Biochemist: A tryptophan stands out in this largely helical site on a bacterial prolyl 4-hydroxylase alpha subunit Fe(2+) 2OG dioxygenase domain-containing protein.

The target sequence, possibly a single domain, is: MRIIKNWLRKDVGIDVRDYLFGCKYEYRSTSTNKSSNTFFISNFNLNTDQTIMWVAERLVKEFDYNIEVMRSYVNLQFTGMDGEWHVDDGDVTCLWMATKSLPKGSGEFETKDKKIKFDFNKLIIFDSQIPHRGMAPKELNTPRMTLAFKTRRA

The starting minibinder, 70 residues long, is: GVDEILEKLEDLVREKLKDPEDVKEVISLLRELKDEKDPMDTLKLIAKTLRIIQNDPEVNELFAEFVKAR

In silico complex, binder last:
Amino acid sequence: MRIIKNWLRKDVGIDVRDYLFGCKYEYRSTSTNKSSNTFFISNFNLNTDQTIMWVAERLVKEFDYNIEVMRSYVNLQFTGMDGEWHVDDGDVTCLWMATKSLPKGSGEFETKDKKIKFDFNKLIIFDSQIPHRGMAPKELNTPRMTLAFKTRRA
Amino acid sequence: GVDEILEKLEDLVREKLKDPEDVKEVISLLRELKDEKDPMDTLKLIAKTLRIIQNDPEVNELFAEFVKAR
Repeated sequence: MRIIKNWLRKDVGIDVRDYLFGCKYEYRSTSTNKSSNTFFISNFNLNTDQTIMWVAERLVKEFDYNIEVMRSYVNLQFTGMDGEWHVDDGDVTCLWMATKSLPKGSGEFETKDKKIKFDFNKLIIFDSQIPHRGMAPKELNTPRMTLAFKTRRA
Repeated sequence: GVDEILEKLEDLVREKLKDPEDVKEVISLLRELKDEKDPMDTLKLIAKTLRIIQNDPEVNELFAEFVKAR
């Protein structure tokens, strides 16, 4: 697992976040087919969404081998919308923490052996087969957004 | 070329956007974006522009063509 703090230049990250807030969300995302906890999702078309395509170009530079971005989406979680334990398809998952930093114990990214604080502009790069979950914020009316890229070796 | 696409896009923005301040801001962003060479500044300009126009499919499609052409 790689953790990159302050991944995008701060002003760029703020403008990408503001773009993500303006997206259309559907209240139908779950961690697995059997999960009952539902949160919001916006799916991106990687052939047409220019903001996401240009973020993906920055992401590709973090690898010393060729990768293909299979799909990208943003999850939006509020209090009570805990993610559940799951694995992803693909080889490597990249998660960019897009909203304001949360206190320790609120909105953390978890694997079975680590809890990662939710911080604005943090990128987490991890093996898609590692069980993981994104916890909801504890604070009311507080958004937690993660921009996800599912990748495979090209 | 890119100047022709930009002119067409600016005309479409004036036709489709209702708020005159949004029109002014988008046109300014498009002109900056045309000549921007730095990838991070390009991403910033794209994100700022799409925040305003993302919900108009016709404008968004022509914007994508403009970004590719420059």

How do they meet?

Structural biologist: Binder helix 3 lays Leu43 and Ile46 against that tryptophan, target Trp54, while helix 4 covers target Gln50. Every structure here is predicted, and every binding verdict is computed from those structures, not measured.

Biochemist: With binder Met40 to Arg and Gln54 to Met, does the mutant bind more or less avidly?

Structural biologist: Far less avidly, by prediction. Met40 rests against target Leu8, Val12 and Arg58, and binder Gln54 hydrogen-bonds to the backbone of target Gly22. The mutant has no reliable placement. Arginine may be repelled by the target's arginines, and methionine cannot replace the amide's bond. The start remains the incumbent, the best design so far, on which each mutant is built.

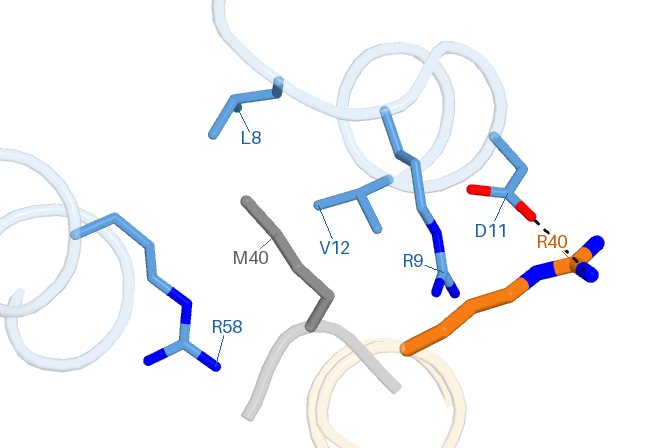
Binder Met40 to Arg, with the old side chain gray, the new one orange, and target residues including Arg9, Val12 and Arg58 blue. Only one of the repeated predictions is pictured each time, with dashes for its possible hydrogen bonds; some don't hold up in repeat predictions, and the text doesn't count them.

Biochemist: Any binding penalty from Met40 to Glu with Ala64 to Ser?

Structural biologist: None; it's a predicted bonus, and both changes carry forward. Glu40 trades methionine's contacts for a hydrogen bond to the backbone of target Arg9, in a basic neighbourhood that plausibly suits an acid. Ser64 hydrogen-bonds to target Gln50, which alanine only touches, and binder Lys68 gains a bond to the backbone of target Asn47. Either change could be responsible.

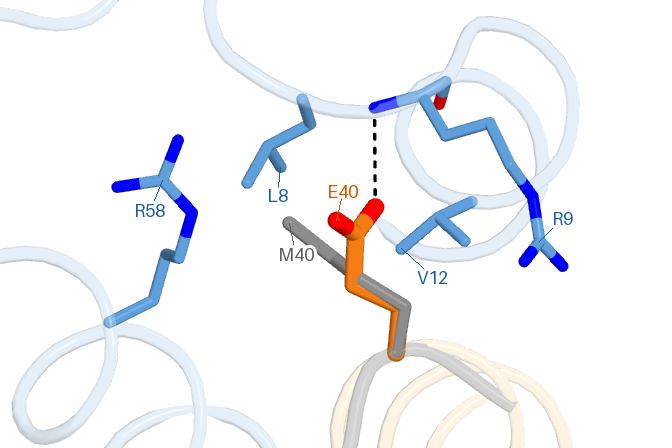
Binder Met40 to Glu beside target Leu8, Arg9, Val12 and Arg58.

Biochemist: Evaluate Asp41 to Glu with Lys68 to Tyr: better binder, worse, or equivalent?

Structural biologist: A far worse binder in the model, with no trustworthy pose. Asp41 forms a salt bridge with target Arg9, and binder Lys68 reaches the backbone of target Asn47. A longer acid might misalign the bridge, and a rigid ring might miss that backbone.

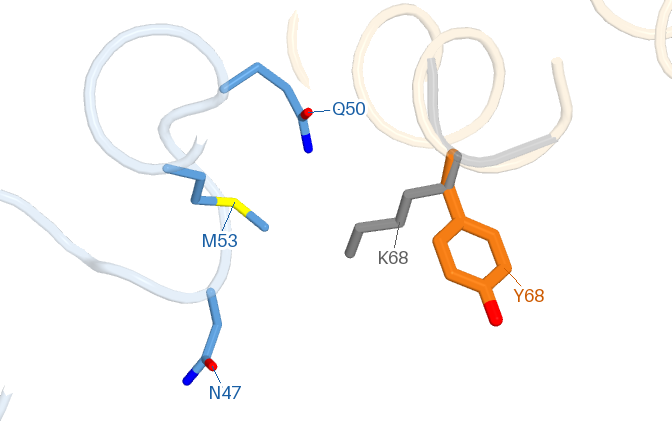
Binder Lys68 to Tyr, laid onto the incumbent's pose, near target Asn47, Gln50 and Met53.

Biochemist: Do Ala47 to Thr and Arg51 to Lys make the binder stickier?

Structural biologist: No, it's predicted to be less sticky. Thr47 keeps alanine's contacts with target Asp15 and Val16, adding Tyr19 and a hydrogen bond to Thr51. But Lys51 lacks arginine's salt bridge to target Asp18, and binder Lys44 and Lys48 come away from target Asp15. The extra bulk may nudge the helix outward.

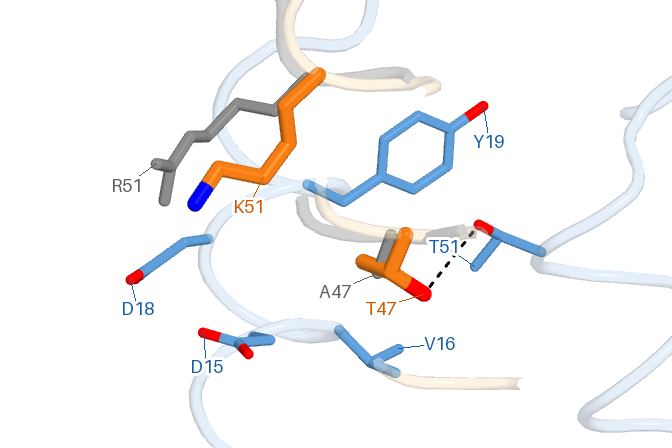
Binder Ala47 to Thr and Arg51 to Lys, with target Asp15, Val16, Asp18, Tyr19 and Thr51.

Biochemist: Would Glu40 to His with Arg51 to Lys leave it binding any differently?

Structural biologist: Yes, far more weakly, the prediction says, and its position becomes uncertain. The incumbent's Glu40 bonds to the backbone of target Arg9, and its Arg51 pairs with target Asp18. Losing the negative charge near target Arg9 may be costly.

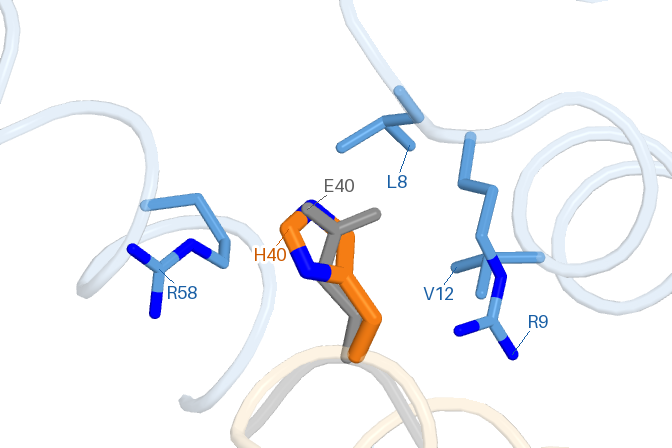
Binder Glu40 to His among target Leu8, Arg9, Val12 and Arg58.

Biochemist: Leu50 to Thr with Arg51 to Val: keep or toss?

Structural biologist: Toss; modelled binding worsens. Leucine lies against target Tyr19, Gln50 and Thr51. The shorter threonine touches that tyrosine and hydrogen-bonds to target Thr51, but misses the glutamine. Valine still meets target Asp18 but cannot pair with its charge. The new bond apparently doesn't cover the losses.

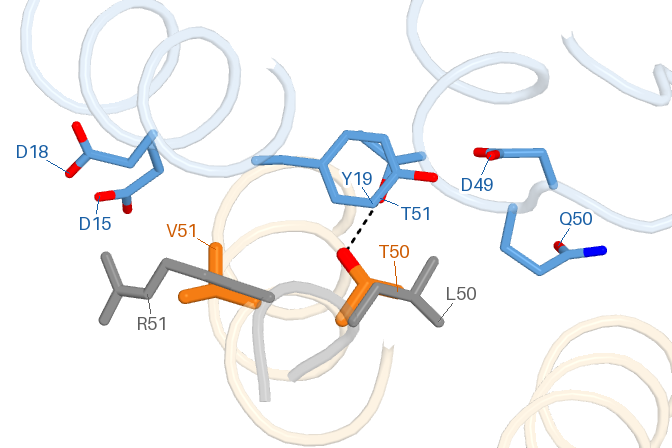
Binder Leu50 to Thr and Arg51 to Val, with target Asp18, Tyr19, Gln50 and Thr51.

Biochemist: Is binding more or less avid with Arg51 to Glu and Ser64 to Arg?

Structural biologist: Much less avid, as computed, with no dependable complex. Glutamate would face target Asp18 with a like charge where arginine makes a salt bridge. The new arginine may also crowd target Gln50, the small serine's hydrogen-bond partner.

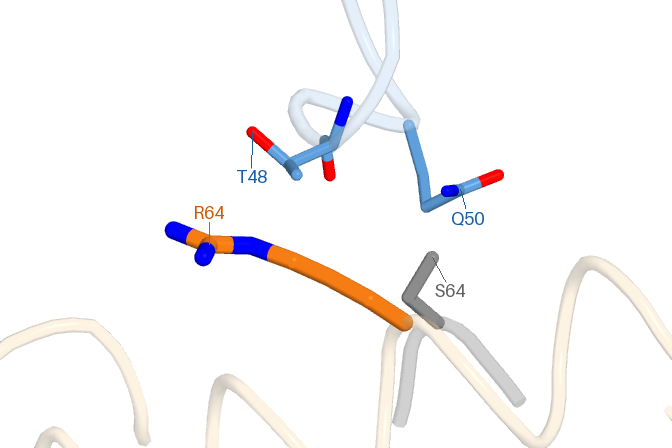
Binder Ser64 to Arg near target Thr48 and Gln50.

Biochemist: Is there a penalty for Asp38 to Tyr with Leu43 to Phe?

Structural biologist: Yes, a large predicted penalty. Asp38, in a loop, only grazes target Arg9, and tyrosine finds no lasting partner. Leu43 nestles among target Val12, Val16, Thr51, Trp54 and Val55; phenylalanine loses Val55 and meets Asp15. Binder Pro39 gains contacts, but binder Asp41 loses its salt bridge and Thr42 leaves the tryptophan. The ring probably fits poorly and shifts the helix.

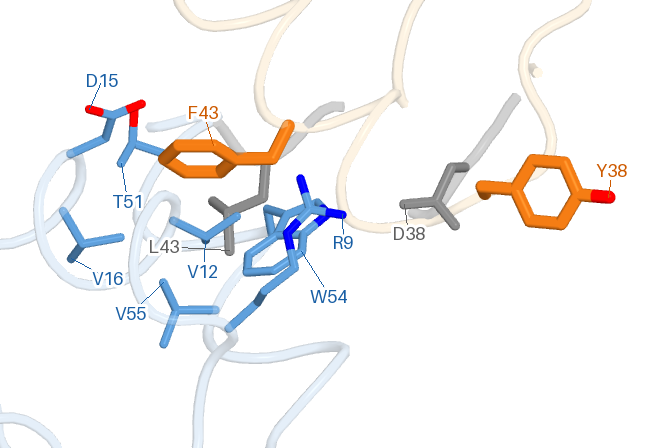
Binder Leu43 to Phe and Asp38 to Tyr, with target Arg9, Val12, Val16, Trp54 and Val55.

Biochemist: How do you rate Pro39 to Leu with Ser64 to Trp: better, worse, or equivalent?

Structural biologist: Far worse by prediction, without a settled pose. Pro39 merely brushes target Trp54, so its contacts explain little, though it may shape the start of helix 3. Tryptophan could be too large for serine's place against target Gln50.

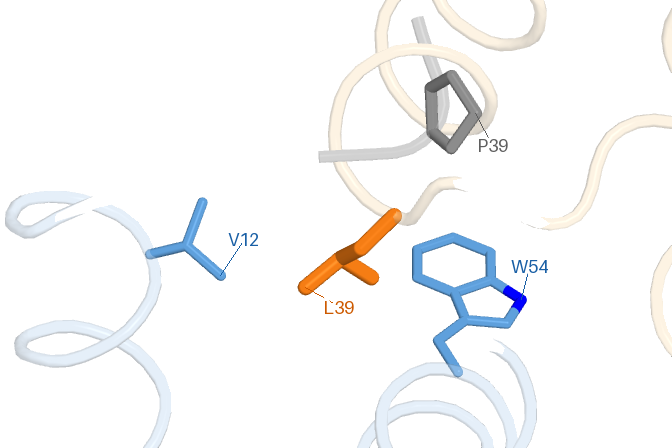
Binder Pro39 to Leu beside target Val12 and Trp54.

Biochemist: Is it stickier with Arg51 to Lys and Phe63 to Arg?

Structural biologist: No, far less sticky in the model, which cannot place it convincingly. The incumbent's Phe63 covers target Gln50, and its Arg51 bridges to target Asp18. Replacing the ring with a flexible, charged chain may disturb both that cover and the binder's own packing.

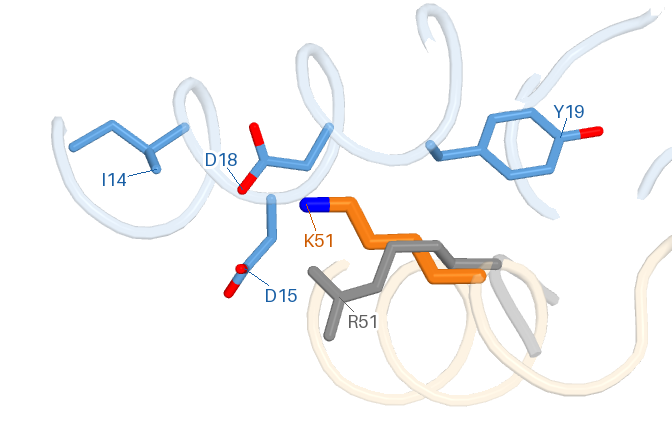
Binder Arg51 to Lys, overlaid on the incumbent's pose, with target Asp15, Asp18 and Tyr19.

Biochemist: Would Ile46 to Thr with Lys68 to Arg alter binding?

Structural biologist: Yes, it's expected to weaken. Thr46 retains target Gln50 and Thr51 but loses isoleucine's contact with Trp54, presumably for want of nonpolar reach. Arg68 drops lysine's bond to the backbone of target Asn47, and binder Ser64 loses its bond to target Gln50.

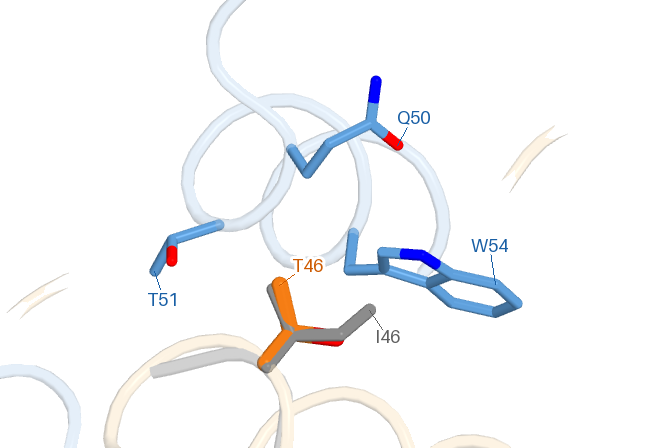
Binder Ile46 to Thr against target Gln50, Thr51 and Trp54.

Biochemist: Keep or toss Lys44 to Asn with Gln54 to Met?

Structural biologist: Toss; predicted binding falls sharply, and no clear pose emerges. Lys44 lies against target Asp11 and Asp15, forming a salt bridge with the former, which neutral asparagine cannot do. Methionine would also forfeit glutamine's bond to the backbone of target Gly22. Either loss could matter.

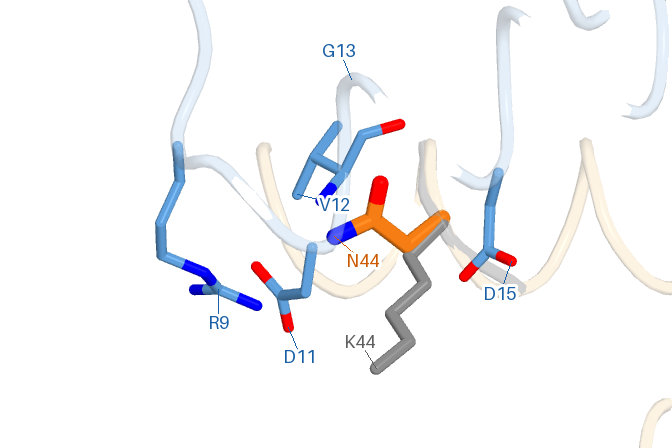
Binder Lys44 to Asn, superimposed on the incumbent's pose, near target Asp11, Val12 and Asp15.

Biochemist: Does a mutant with Leu50 to Gln and Ser64 to Ala bind more or less avidly?

Structural biologist: Far more avidly, by prediction, and it becomes the incumbent. Binder Gln50 keeps leucine's contact with target Tyr19 and hydrogen-bonds to the backbone of target Gln50 and Thr51, and to that threonine's side chain. Ala64, the starting residue again, touches target Gln50 without serine's bond. The amide seems to satisfy polar groups that leucine only covers, although neither change is tested alone.

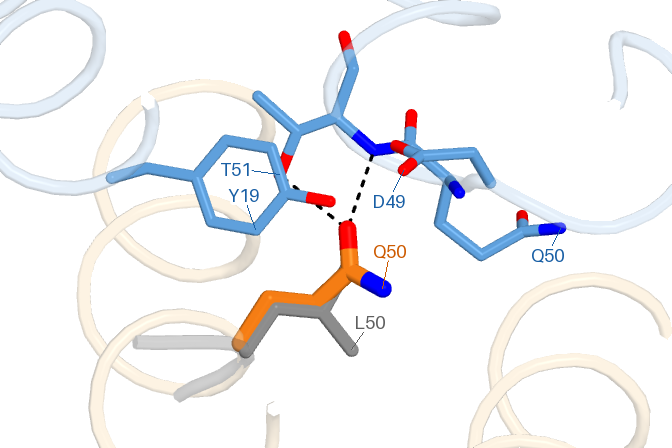
Binder Leu50 to Gln among target Tyr19, Asp49, Gln50 and Thr51.

Biochemist: Any penalty from Asn60 to Tyr with Glu61 to Asp?

Structural biologist: None; the model gives a bonus, and both join the incumbent. Neither old residue holds the target steadily. Tyr60 reaches target Thr48 and Asp49, hydrogen-bonding to the latter, while binder Asp61 just skims that threonine. Binder Gln50 gains bonds to target Tyr19 and Asp49, giving up the backbone of Thr51. The broader footprint of helix 4 may explain the gain.

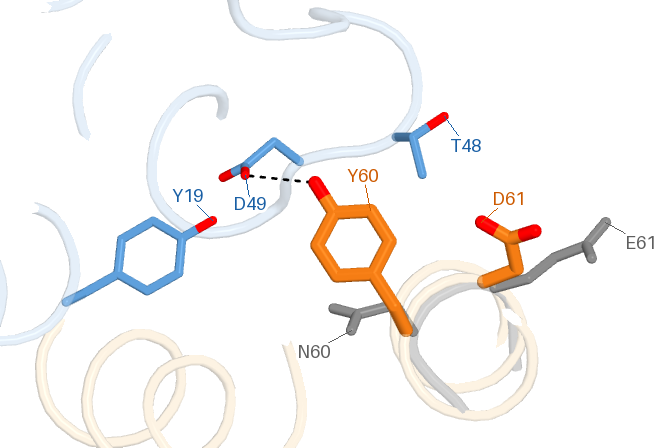
Binder Asn60 to Tyr and Glu61 to Asp, with target Tyr19, Thr48 and Asp49.

Biochemist: Evaluate Ala47 to Val with Tyr60 to Phe: better, worse, or equivalent?

Structural biologist: A worse binder, as modelled. Without the hydroxyl, Phe60 loses the bond to target Asp49, and it leaves Thr48 too. Val47 adds contacts with target Tyr19 and Thr51, but binder Leu43 parts from target Val16 and binder Lys48 from target Asp15, again suggesting crowding.

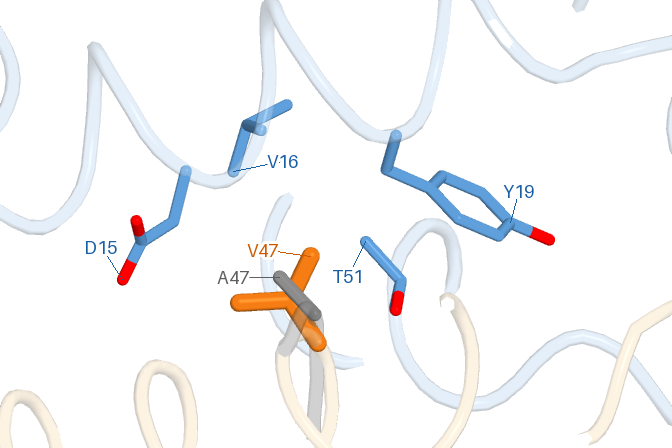
Binder Ala47 to Val facing target Asp15, Val16, Tyr19 and Thr51.

Biochemist: Do Ala47 to Lys and binder Gln50 to Thr make it stickier?

Structural biologist: No, much less sticky by prediction, with no credible arrangement. Lysine would push a long, charged chain into alanine's spot against target Asp15 and Val16. Threonine is probably too short to reproduce glutamine's bonds to target Tyr19, Asp49 and Thr51 together.

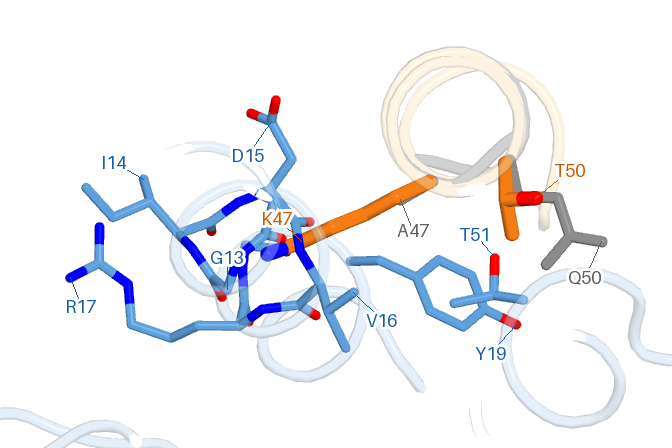
Binder Gln50 to Thr and Ala47 to Lys, laid onto the incumbent's pose, with target Asp15, Val16, Tyr19 and Thr51.

Biochemist: Would it bind differently with Leu43 to Glu and Ala47 to Leu?

Structural biologist: Yes, far more weakly in the prediction, and the pose is unresolved. Glutamate would bury a charge where Leu43 meets the target's valines and Trp54. Leucine may overfill alanine's space beside target Asp15 and Val16.

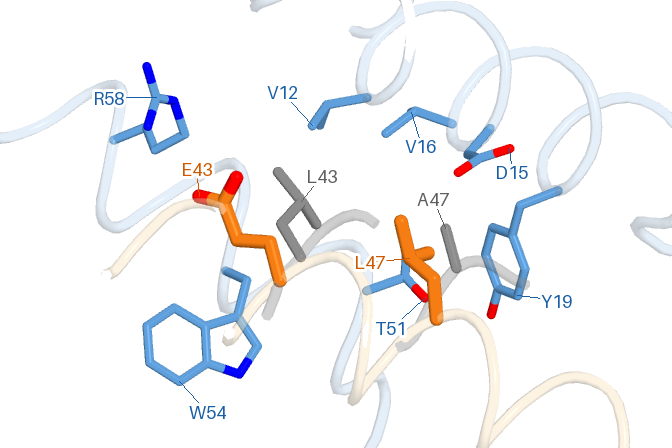
Binder Leu43 to Glu and Ala47 to Leu, with target Val12, Asp15, Val16 and Trp54.

Biochemist: Asp38 to Glu with Arg51 to Lys: keep or toss?

Structural biologist: Either; computed binding is about the same, so the incumbent stays. Glu38 loses a marginal touch on target Arg9. Lys51 still meets target Asp18, without arginine's salt bridge or its contact with Tyr19. That bridge looks dispensable here, so the earlier losses involving Lys51 may owe more to the accompanying changes, though the background differs.

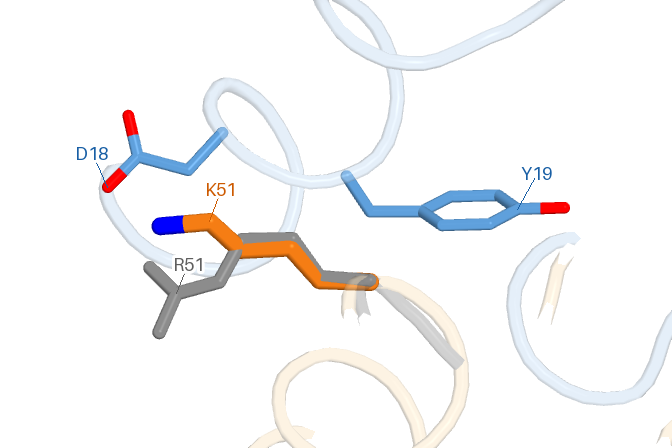
Binder Arg51 to Lys beside target Asp18 and Tyr19.

Biochemist: More avid or less with Ala47 to Leu and Arg70 to Glu?

Structural biologist: Far less avid, the model says, with no convincing placement. Arg70 hardly reaches target Trp54, whereas binder Ala47 sits directly against target Asp15 and Val16. Crowding by leucine fits the other replacements there, although the charge reversal may contribute.

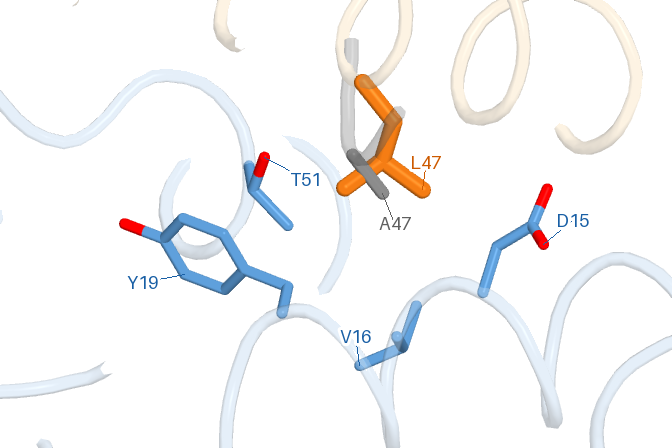
Binder Ala47 to Leu against target Asp15, Val16, Tyr19 and Thr51.

Biochemist: Which design comes out best overall?

Structural biologist: The one carrying Met40 to Glu, Leu50 to Gln, Asn60 to Tyr and Glu61 to Asp, with Ala64 restored. It is predicted to bind far better than the start, through a confidently modelled interface.

Its sequence is: GVDEILEKLEDLVREKLKDPEDVKEVISLLRELKDEKDPEDTLKLIAKTQRIIQNDPEVYDLFAEFVKAR

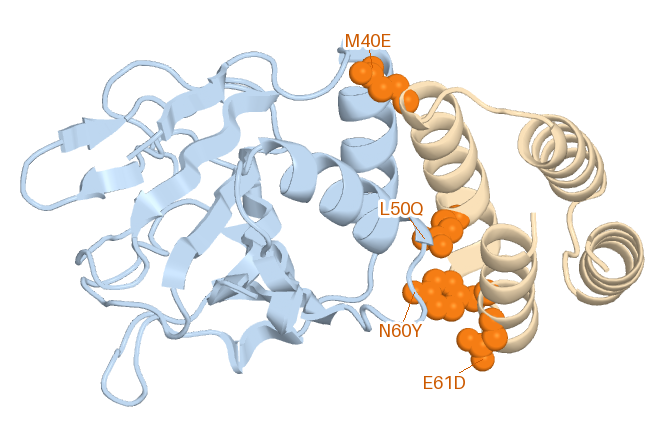
The final complex, with the target pale blue, the binder pale orange, and side chains that differ from the start as orange spheres.

Biochemist: So what does this target want from a binder?

Structural biologist: The changes come in pairs, so preferences at single positions are inferences. On binder helix 3, the predictions favor aliphatic Leu43 and Ile46 against the patch around target Trp54, a small Ala47, and at position 50 a glutamine that hydrogen-bonds to target Tyr19, Asp49 and Thr51.

Around that centre they favor complementary charges: binder Glu40 and Asp41 by target Arg9, binder Lys44 by target Asp11 and Asp15, and arginine or lysine at binder position 51 by target Asp18. Binder Gln54 and Lys68 supply hydrogen bonds to the target's backbone. On helix 4, they favor Tyr60 with its hydroxyl on target Asp49, plus Phe63 and a small residue at 64 over target Gln50.

They disfavor binders with anything larger than alanine at 47, a ring or an acid at 43, threonine at 46 or 50, arginine or histidine at 40, an acid at 51, methionine at 54, or bulk at 64.